Antibody Fv variants against a bacterial acyl carrier protein

The target was a bacterial acyl carrier protein: MSDQEILDKLRTILHDTFEIEVTRVTPEAQLFADLDLDSIDAVDLAIQLQKLTGKRIQPQDFKDIRSVADVISAVHRLMAV

The starting Fv, numbered sequentially along each chain, was: VH: QVQLQESGPGLVKPSETLSLTCTVSGFSFGVLGAHWVRQAPGKGLEWLGVIKKRRKTSYNTPFTSRLTISVDTSKNQFSLKLSSVTAADTAVYYCARRDKYNNEHWGQGTLVTVSS VL: EIVLTQSPDFQSVTPKEKVTITCRASQSVSKYLHWYQQKPDQSPKLLIKHASTLMSGIPSRFSGSGSGTDFTLTINSLEAEDAATYYCQQTYDDPRTFGQGTKLEIK

Predicted structure:
Amino acid sequence: MSDQEILDKLRTILHDTFEIEVTRVTPEAQLFADLDLDSIDAVDLAIQLQKLTGKRIQPQDFKDIRSVADVISAVHRLMAV
Amino acid sequence: QVQLQESGPGLVKPSETLSLTCTVSGFSFGVLGAHWVRQAPGKGLEWLGVIKKRRKTSYNTPFTSRLTISVDTSKNQFSLKLSSVTAADTAVYYCARRDKYNNEHWGQGTLVTVSS
Amino acid sequence: EIVLTQSPDFQSVTPKEKVTITCRASQSVSKYLHWYQQKPDQSPKLLIKHASTLMSGIPSRFSGSGSGTDFTLTINSLEAEDAATYYCQQTYDDPRTFGQGTKLEIK
């Protein structure tokens, strides 16, 4: 999957699951500071990413994630098996 | 089953505040936000605004100075207040929710008439 | 604000015919365009989300297509109960907006 394809799927997840406007979801956007997610939302996001990738999400996969770009990179790592 | 029901006065005088409550009954996983939509008689649908978790709100541009949407989680209720009403605010008012499972729940609507 | 313009405003249609309703957005909304049906004295009902995804319980004669700025709702073989007003809605950006509506009447 390309970065743009991952971004599009992430936009859909954030829109449908968290009611986040698509225009707010840019690679630079900060999950907590810009998109108003909290720690409970991070768990829900991880569940959606497991559905997207078909891979189990480990705590170390999220330890450094702050931005949408970080999520895109994490998805790349999970899909690269 | 989630059910939504709008309630409030059917008649409001010009310059006063229109106040409505949406009561939610039943249970639904992942209820995200509460929307208000109105429809003037014989006219189309107009989105008014939303209140999301942590009480974050977004309002349609013409209403930013007059509209307040709030939530009372202890009563499973959402409220709409629209100040300084005129005859142009006469409409059927709907509350609605779209949850994270893409289920959409609407109230039946309540007519509010603004008239002296 | 993203303006949605529907065409036509009104259509009188013979049963079993194909009906096409269009919605044009003033700027791209990607796939975030949805179609609602509203029968007289009823609340709106979501038919199609994300341009083309048919909601559960909606007859297969309804379909949607498009992306970006140009979208189409199609009713293949119209039935009498399809007489209603149809609205497109975008959720790409706030404020969320509806088209002005398309009223379908049965001849």
């Amino acid at each position: 999957m390309s970065d743009q394809e991952i971004l599009d799927k992430l936009r859909t997840i954030l829109h449908d699951t968290f009611e986040i406007e698509v225009t707010r979801v840019t690679p630079e956007a900060q999950l907590f500071a810009d998109l108003d997610l909290d720690s409970i939302d991070a768990v829900d996001l991880a569940i959606q990413l497991q559905k997207l990738t078909g891979k189990r999400i480990q705590p170390q996969d999220f330890k450094d994630i702050r931005s949408v770009a970080d999520v895109i990179s994490a998805v790349h790592r999970l899909m690269a098996v | 089953q989630v059910q939504l029901q709008e309630s409030g006065p059917g008649l409001v005088k010009p310059s006063e505040t229109l106040s409505l409550t949406c009561t939610v009954s039943g249970f639904s996983f992942g209820v995200l936000g509460a929307h208000w939509v109105r429809q003037a008689p014989g006219k189309g649908l107009e989105w008014l605004g939303v209140i999301k978790k942590r009480r974050k709100t977004s309002y349609n541009t013409p209403f930013t100075s007059r509209l307040t949407i709030s939530v009372d989680t202890s009563k499973n209720q959402f409220s709409l207040k629209l100040s300084s009403v005129t005859a142009a605010d006469t409409a059927v008012y709907y509350c609605a929710r779209r949850d994270k499972y893409n289920n959409e729940h609407w109230g039946q609507g309540t007519l509010v008439t603004v008239s002296s | 604000e993203i303006v949605l313009t529907q065409s036509p405003d009104f259509q009188s249609v013979t049963p079993k015919e194909k009906v096409t309703i269009t919605c044009r957005a003033s700027q791209s909304v990607s796939k975030y365009l949805h179609w609602y049906q509203q029968k007289p004295d009823q609340s709106p009902k979501l038919l199609i989300k994300h341009a083309s995804t048919l909601m559960s319980g909606i007859p297969s004669r309804f379909s949607g297509s498009g992306s970006g700025t140009d979208f189409t709702l199609t009713i293949n073989s119209l039935e009498a109960e399809d007489a209603a007003t149809y609205y497109c809605q975008q959720t790409y950006d706030d404020p969320r907006t509806f088209g002005q509506g398309t009223k379908l009447e049965i001849k």

Every structure and effect described here was computed by a prediction model rather than measured.

The first candidate, VH K100E, left predicted affinity about the same. VH Lys100, in CDR-H3, had rested against target Thr17 and formed a salt bridge with target Asp44, whereas glutamate made no lasting contact. VH Arg98 gained a salt bridge to target Glu19, which may have offset the loss. The starting design remained the running best.

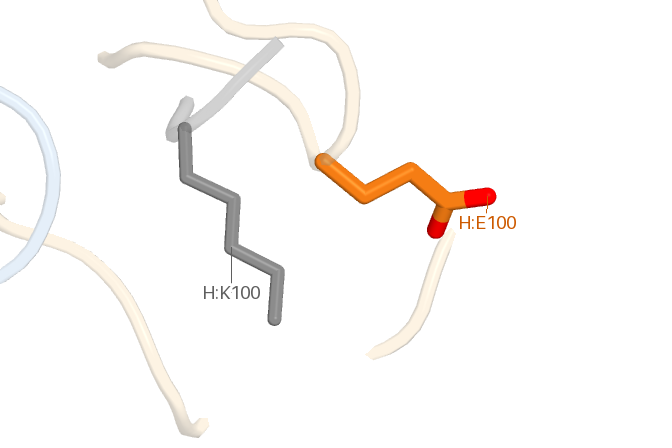
VH K100E is shown with the old side chain in gray and the new in orange; target residues, blue in these close-ups, are too distant to appear here. These views use one predicted model apiece and draw its polar contacts as dashes; the text follows the consensus of the predictions, so the two can differ.

With VH R54N, predicted affinity again held level, and the swap was not kept. In CDR-H2, the arginine had only grazed target Asp36 and Leu37, while asparagine hydrogen-bonded to the backbone of that aspartate. The positive charge was apparently doing little in this setting.

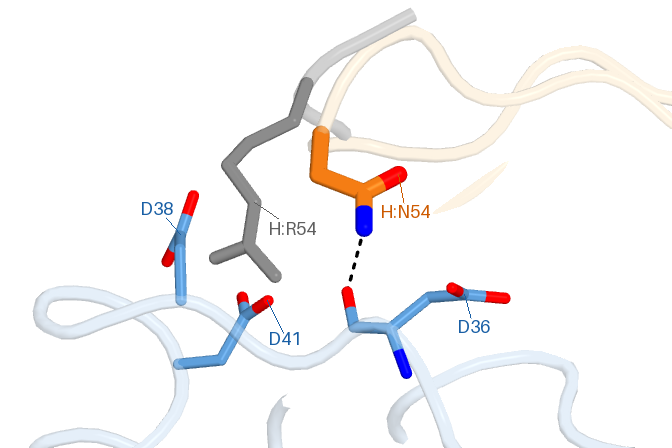
VH R54N is shown with target Asp36, Asp38 and Asp41.

VH K56I/K100E made no appreciable difference to predicted affinity and was set aside. VH Ile56 still lay against target Asp36 but could not form the lysine's salt bridge, and VH Glu100 again lost the bridge to target Asp44. Exposed salt bridges compete with water, which may be why these two seemed dispensable.

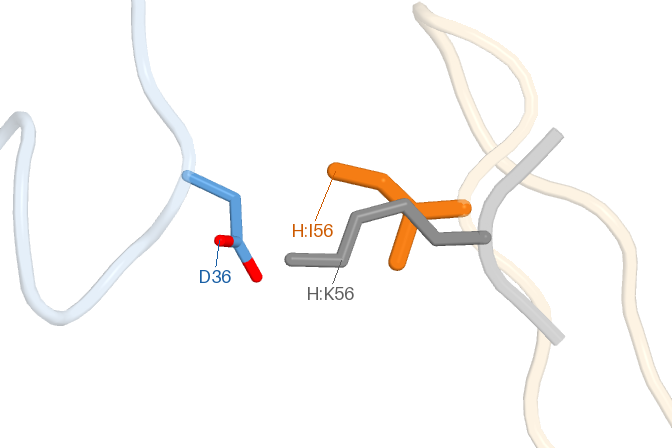
VH K56I is shown beside target Asp36.

Predicted affinity for VH R54G/N102L roughly matched that of the start, which stayed the running best. Glycine gave up the arginine's faint contact with target Asp36 and Leu37, while the CDR-H3 leucine settled against target Asp16, which asparagine had hardly reached. A hydrocarbon side chain probably had little to offer that carboxylate.

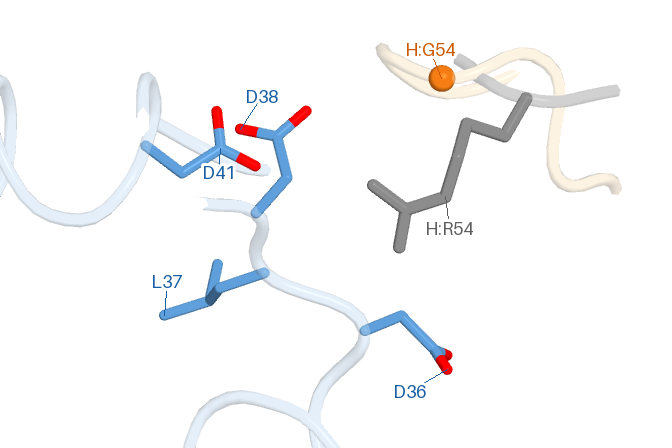
VH R54G is shown with target Asp36, Leu37, Asp38 and Asp41.

VL Y32I/Y92D decreased predicted affinity sharply and was dropped. VL Tyr32, in CDR-L1, had hydrogen-bonded to target Thr12 and covered target His15 and Val22. VL Tyr92, in CDR-L3, had lain over target Val22 and Thr23, with a main-chain hydrogen bond to the valine. The candidate could not be placed reliably, so its new contacts were unknown. Losing aromatic surface and adding negative charge against an acidic target were both plausible causes.

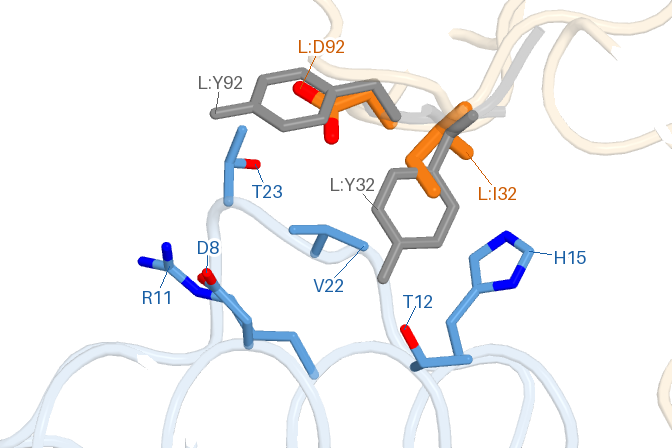
VL Y32I/Y92D is shown with target residues including Thr12, His15, Val22 and Thr23.

VH L32H increased predicted affinity, and this candidate became the running best. The CDR-H1 leucine had leaned on target Glu19, whereas histidine had no consistent partner; elsewhere, VH Arg54 came to rest on target Asp36. These contacts did not clearly explain the gain.

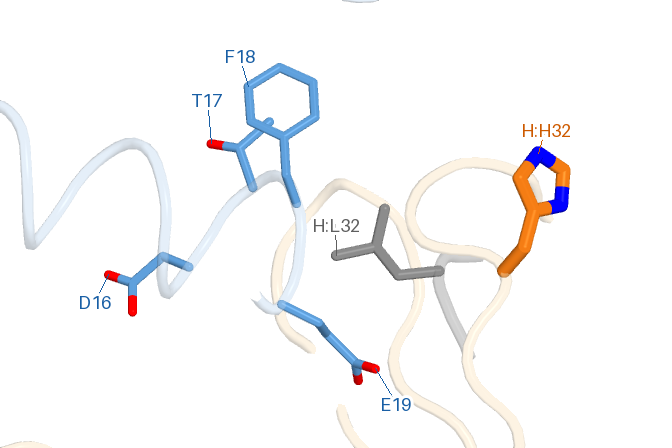
VH L32H is shown with target Asp16, Thr17, Phe18 and Glu19.

On that background, VH V31L/R98K with VL Y32G brought a large decrease in predicted affinity and was not kept. The binder shifted, VH Leu31 lost the valine's contact with target Thr17 and Phe18, and VL Gly32 merely brushed target Thr12. VH Lys98 formed new salt bridges to target Asp16 and Glu19, but these evidently did not compensate. No single swap could be blamed.

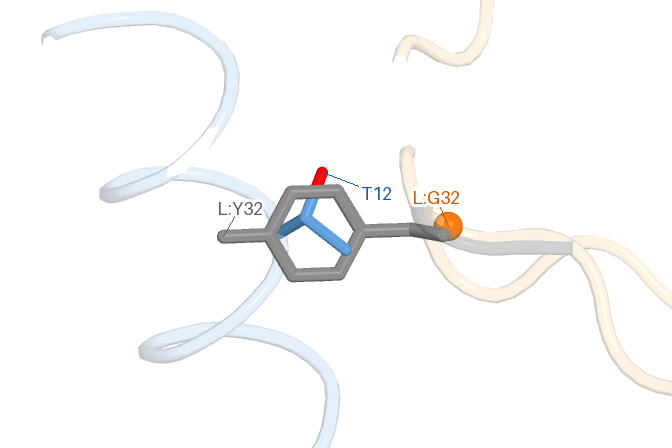
VL Y32G is shown near target Thr12.

Combining VH Y101K with VL D94R increased predicted affinity, and both swaps joined the running best. VL Asp94 had placed a negative charge beside target Glu21. Arginine turned that repulsion into a salt bridge and also lay against target Arg24, despite their shared charge, while VH Lys52 gave up its own bridge to target Glu21. VH position 101 made no lasting contact before or after, so the VL swap was the likelier cause, although this candidate did not isolate it.

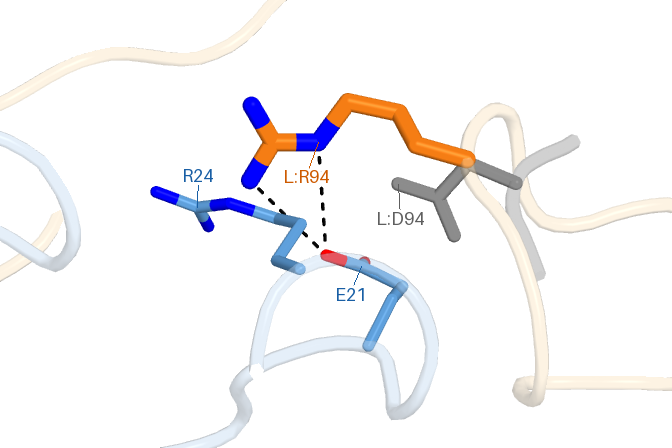
VL D94R is shown with target Glu21 and Arg24.

For VH R98L with VL Y32N/D93R, predicted affinity decreased steeply, and the running best stood. VL Asn32 lacked the tyrosine's hydrogen bond to target Thr12 and scarcely reached target His15 and Val22. VL Arg93 still touched target Thr23 but lost the aspartate's hydrogen bond to it. VH position 98 stayed at the fringe of target Glu19. The whole binder also moved, so the cause could not be traced to one position.

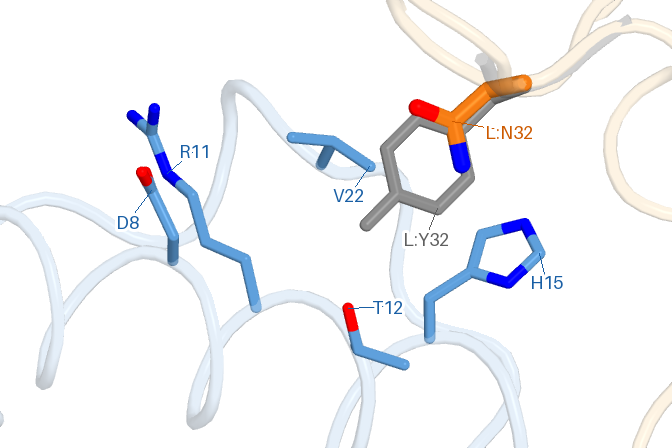
VL Y32N is shown with target residues including Thr12, His15 and Val22.

VH H32L/G33R with VL K31N increased predicted affinity and became the running best, restoring leucine at VH position 32. VH Gly33 had offered target Glu19 only a backbone hydrogen bond. Arginine formed a salt bridge with that glutamate and hydrogen-bonded to the backbone of target Asp16 and Thr17, as a guanidinium group can serve several acceptors at once. VH Val50 and VL Arg96 also gained contacts with target Glu19. VH His32 had by then been hydrogen-bonding to the same glutamate, but neither VH Leu32 nor VL Asn31 held a steady contact. That suggested, without proving, that the arginine drove the gain.

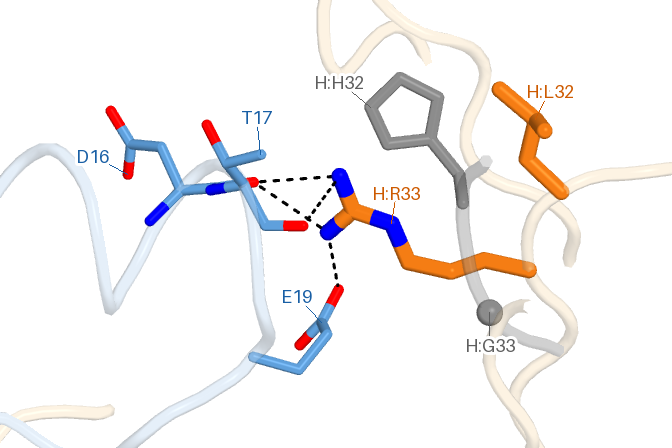
VH H32L/G33R is shown with target Asp16, Thr17 and Glu19.

The single swap VH H35Q greatly decreased predicted affinity and was discarded. Histidine had hydrogen-bonded to target Glu19, and glutamine did not take over that role. VH Val50 also lost touch with the glutamate, and VH Arg33 lost its bond to the backbone of target Asp16. The rigid ring may have organized this site in a way that a flexible amide could not.

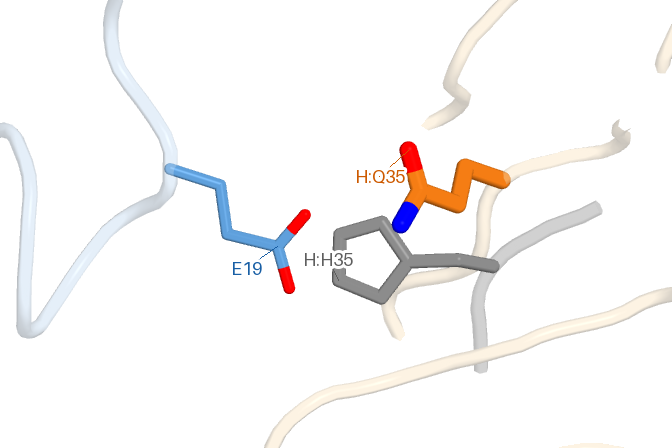
VH H35Q is shown beside target Glu19.

VH R54K with VL R96K caused a large decrease in predicted affinity and was not carried forward. VH Arg54 had by now bridged target Asp38 and Asp41 and touched target Ile40; lysine kept only the first bridge. VL Arg96 had bridged target Glu19 and Glu21 and bonded to the backbone of the former; lysine again kept only the first bridge. Charge was conserved, so arginine's reach and multiple donors probably mattered at one or both positions.

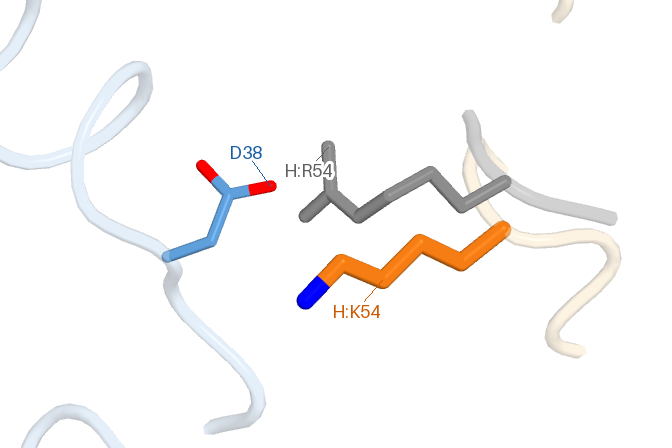
VH R54K is shown beside target Asp38.

With VL R94E, predicted affinity decreased sharply, so arginine stayed. The salt bridge to target Glu21 gave way to two neighboring negative charges, and contact with target Arg24 disappeared. VH Lys52 paired with target Glu21 instead, apparently without making up the difference.

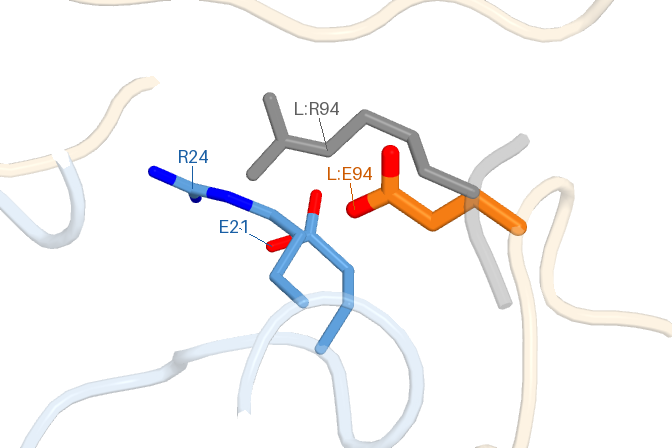
VL R94E is shown with target Glu21 and Arg24.

VH R33G with VL R94E decreased predicted affinity, leaving the running best in place. Glycine lost the arginine's bonds and hardly reached target Glu19, VL Glu94 again faced target Glu21, and the binder shifted. The decrease was milder than for VL R94E alone, which the contacts did not explain. The effects of swaps were evidently not simply additive.

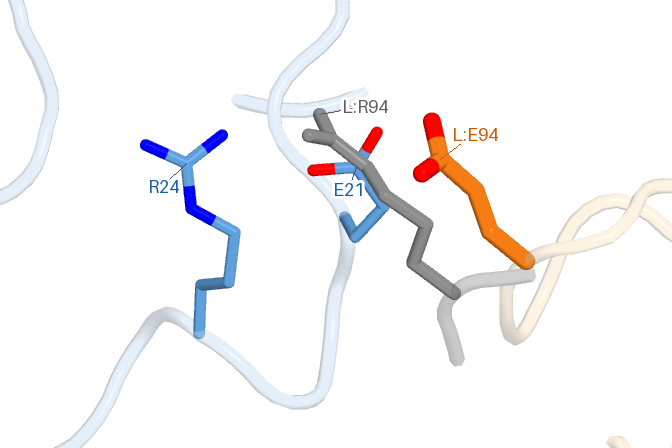
The VL R94E swap of this pair is shown with target Glu21 and Arg24.

VL R94S produced a large decrease in predicted affinity and was rejected. Serine still touched target Glu21 but formed no salt bridge and did not reach target Arg24. Since serine is neutral, avoiding repulsion seemed insufficient here, and the arginine itself appeared to contribute.

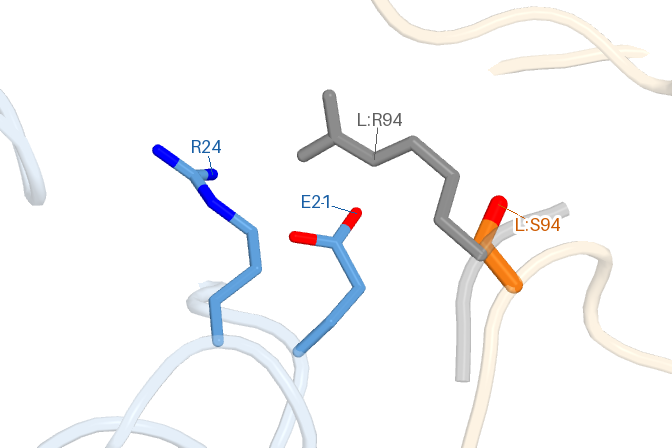
VL R94S is shown with target Glu21 and Arg24.

After VL Y32S, predicted affinity was essentially unchanged, and the running best kept its tyrosine. Serine lost the hydrogen bonds to target Thr12 and the contact with target His15, and only skimmed target Val22. The ring therefore seemed dispensable in this background. The earlier decreases involving this position may have arisen from the accompanying swaps, the particular replacements or the different backgrounds.

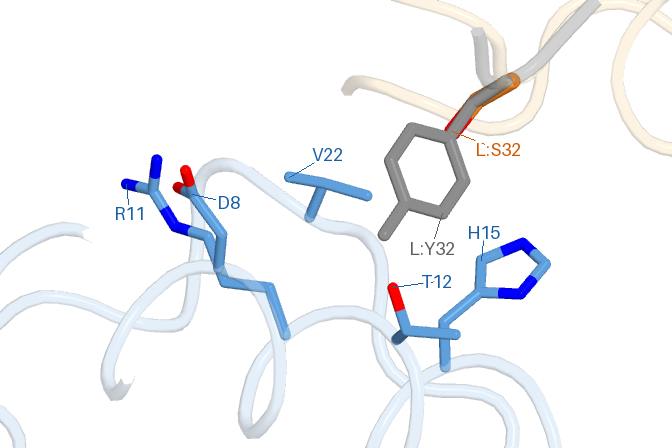
VL Y32S is shown with target residues including Thr12, His15 and Val22.

VH R33H/R54M with VL T91I strongly decreased predicted affinity and was not kept. VH His33 only grazed target Phe18 and Glu19, losing the arginine's salt bridge and backbone bonds. VH Met54 lost the bridges to target Asp38 and Asp41, and VL Ile91 touched target His15 without the threonine's hydrogen bond. Each swap removed polar contacts, and their shares could not be separated.

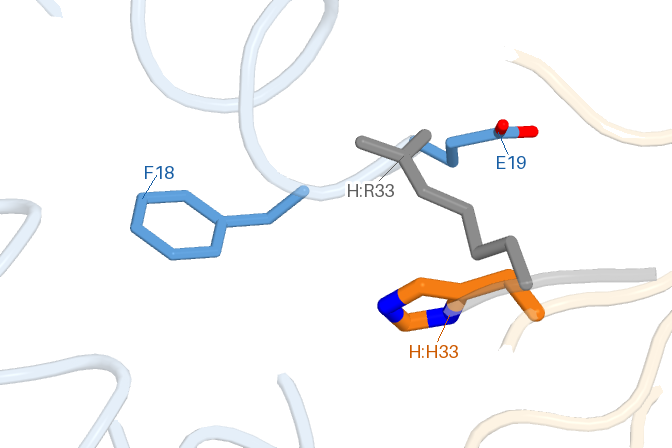
VH R33H is shown with target Phe18 and Glu19.

The best design overall carried VH G33R/Y101K and VL K31N/D94R, with a confidently modelled interface and predicted affinity far above the start: VH: QVQLQESGPGLVKPSETLSLTCTVSGFSFGVLRAHWVRQAPGKGLEWLGVIKKRRKTSYNTPFTSRLTISVDTSKNQFSLKLSSVTAADTAVYYCARRDKKNNEHWGQGTLVTVSS VL: EIVLTQSPDFQSVTPKEKVTITCRASQSVSNYLHWYQQKPDQSPKLLIKHASTLMSGIPSRFSGSGSGTDFTLTINSLEAEDAATYYCQQTYDRPRTFGQGTKLEIK

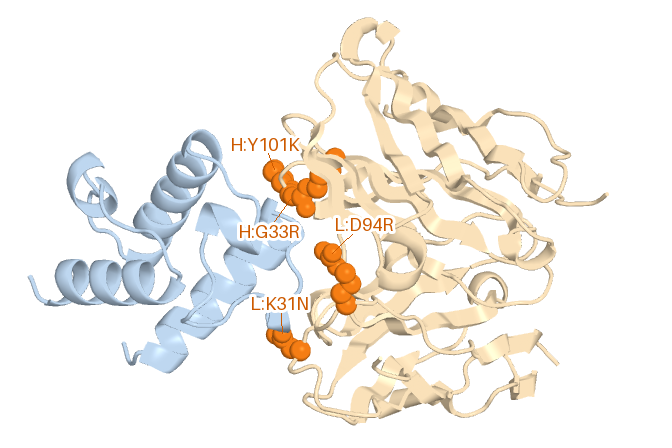
The final complex is shown with the target in pale blue, the binder in pale orange and the side chains that differ from the start as orange spheres.

Taken together, the predictions favored positive charge and hydrogen-bond donors placed precisely around target Glu19 and Glu21. Single swaps gave the firmest support to histidine at VH 35, facing target Glu19, and arginine at VL 94, facing target Glu21. Combined swaps also pointed to arginine at VH 33 and VL 96, where it could engage both carboxylates and backbone. Basic residues at VH 53, 54 and 56 met target Asp38, Asp41 and Asp44, although the latter two VH positions tolerated neutral replacements early on. VL Thr91, Tyr92 and Asp93 supplied hydrogen bonds and packing along target His15, Val22 and Thr23, but were never tested singly. VL 32 and VH 100 each tolerated a swap that removed most or all of their contacts.

The predictions disfavored an acidic residue or serine at VL 94, glutamine at VH 35, and lysine in place of arginine at VH 54 and VL 96 together. They also argued against replacing both VL Tyr32 and Tyr92 with isoleucine and aspartate. Against this acidic target, the position and shape of a charged group appeared to matter more than net charge.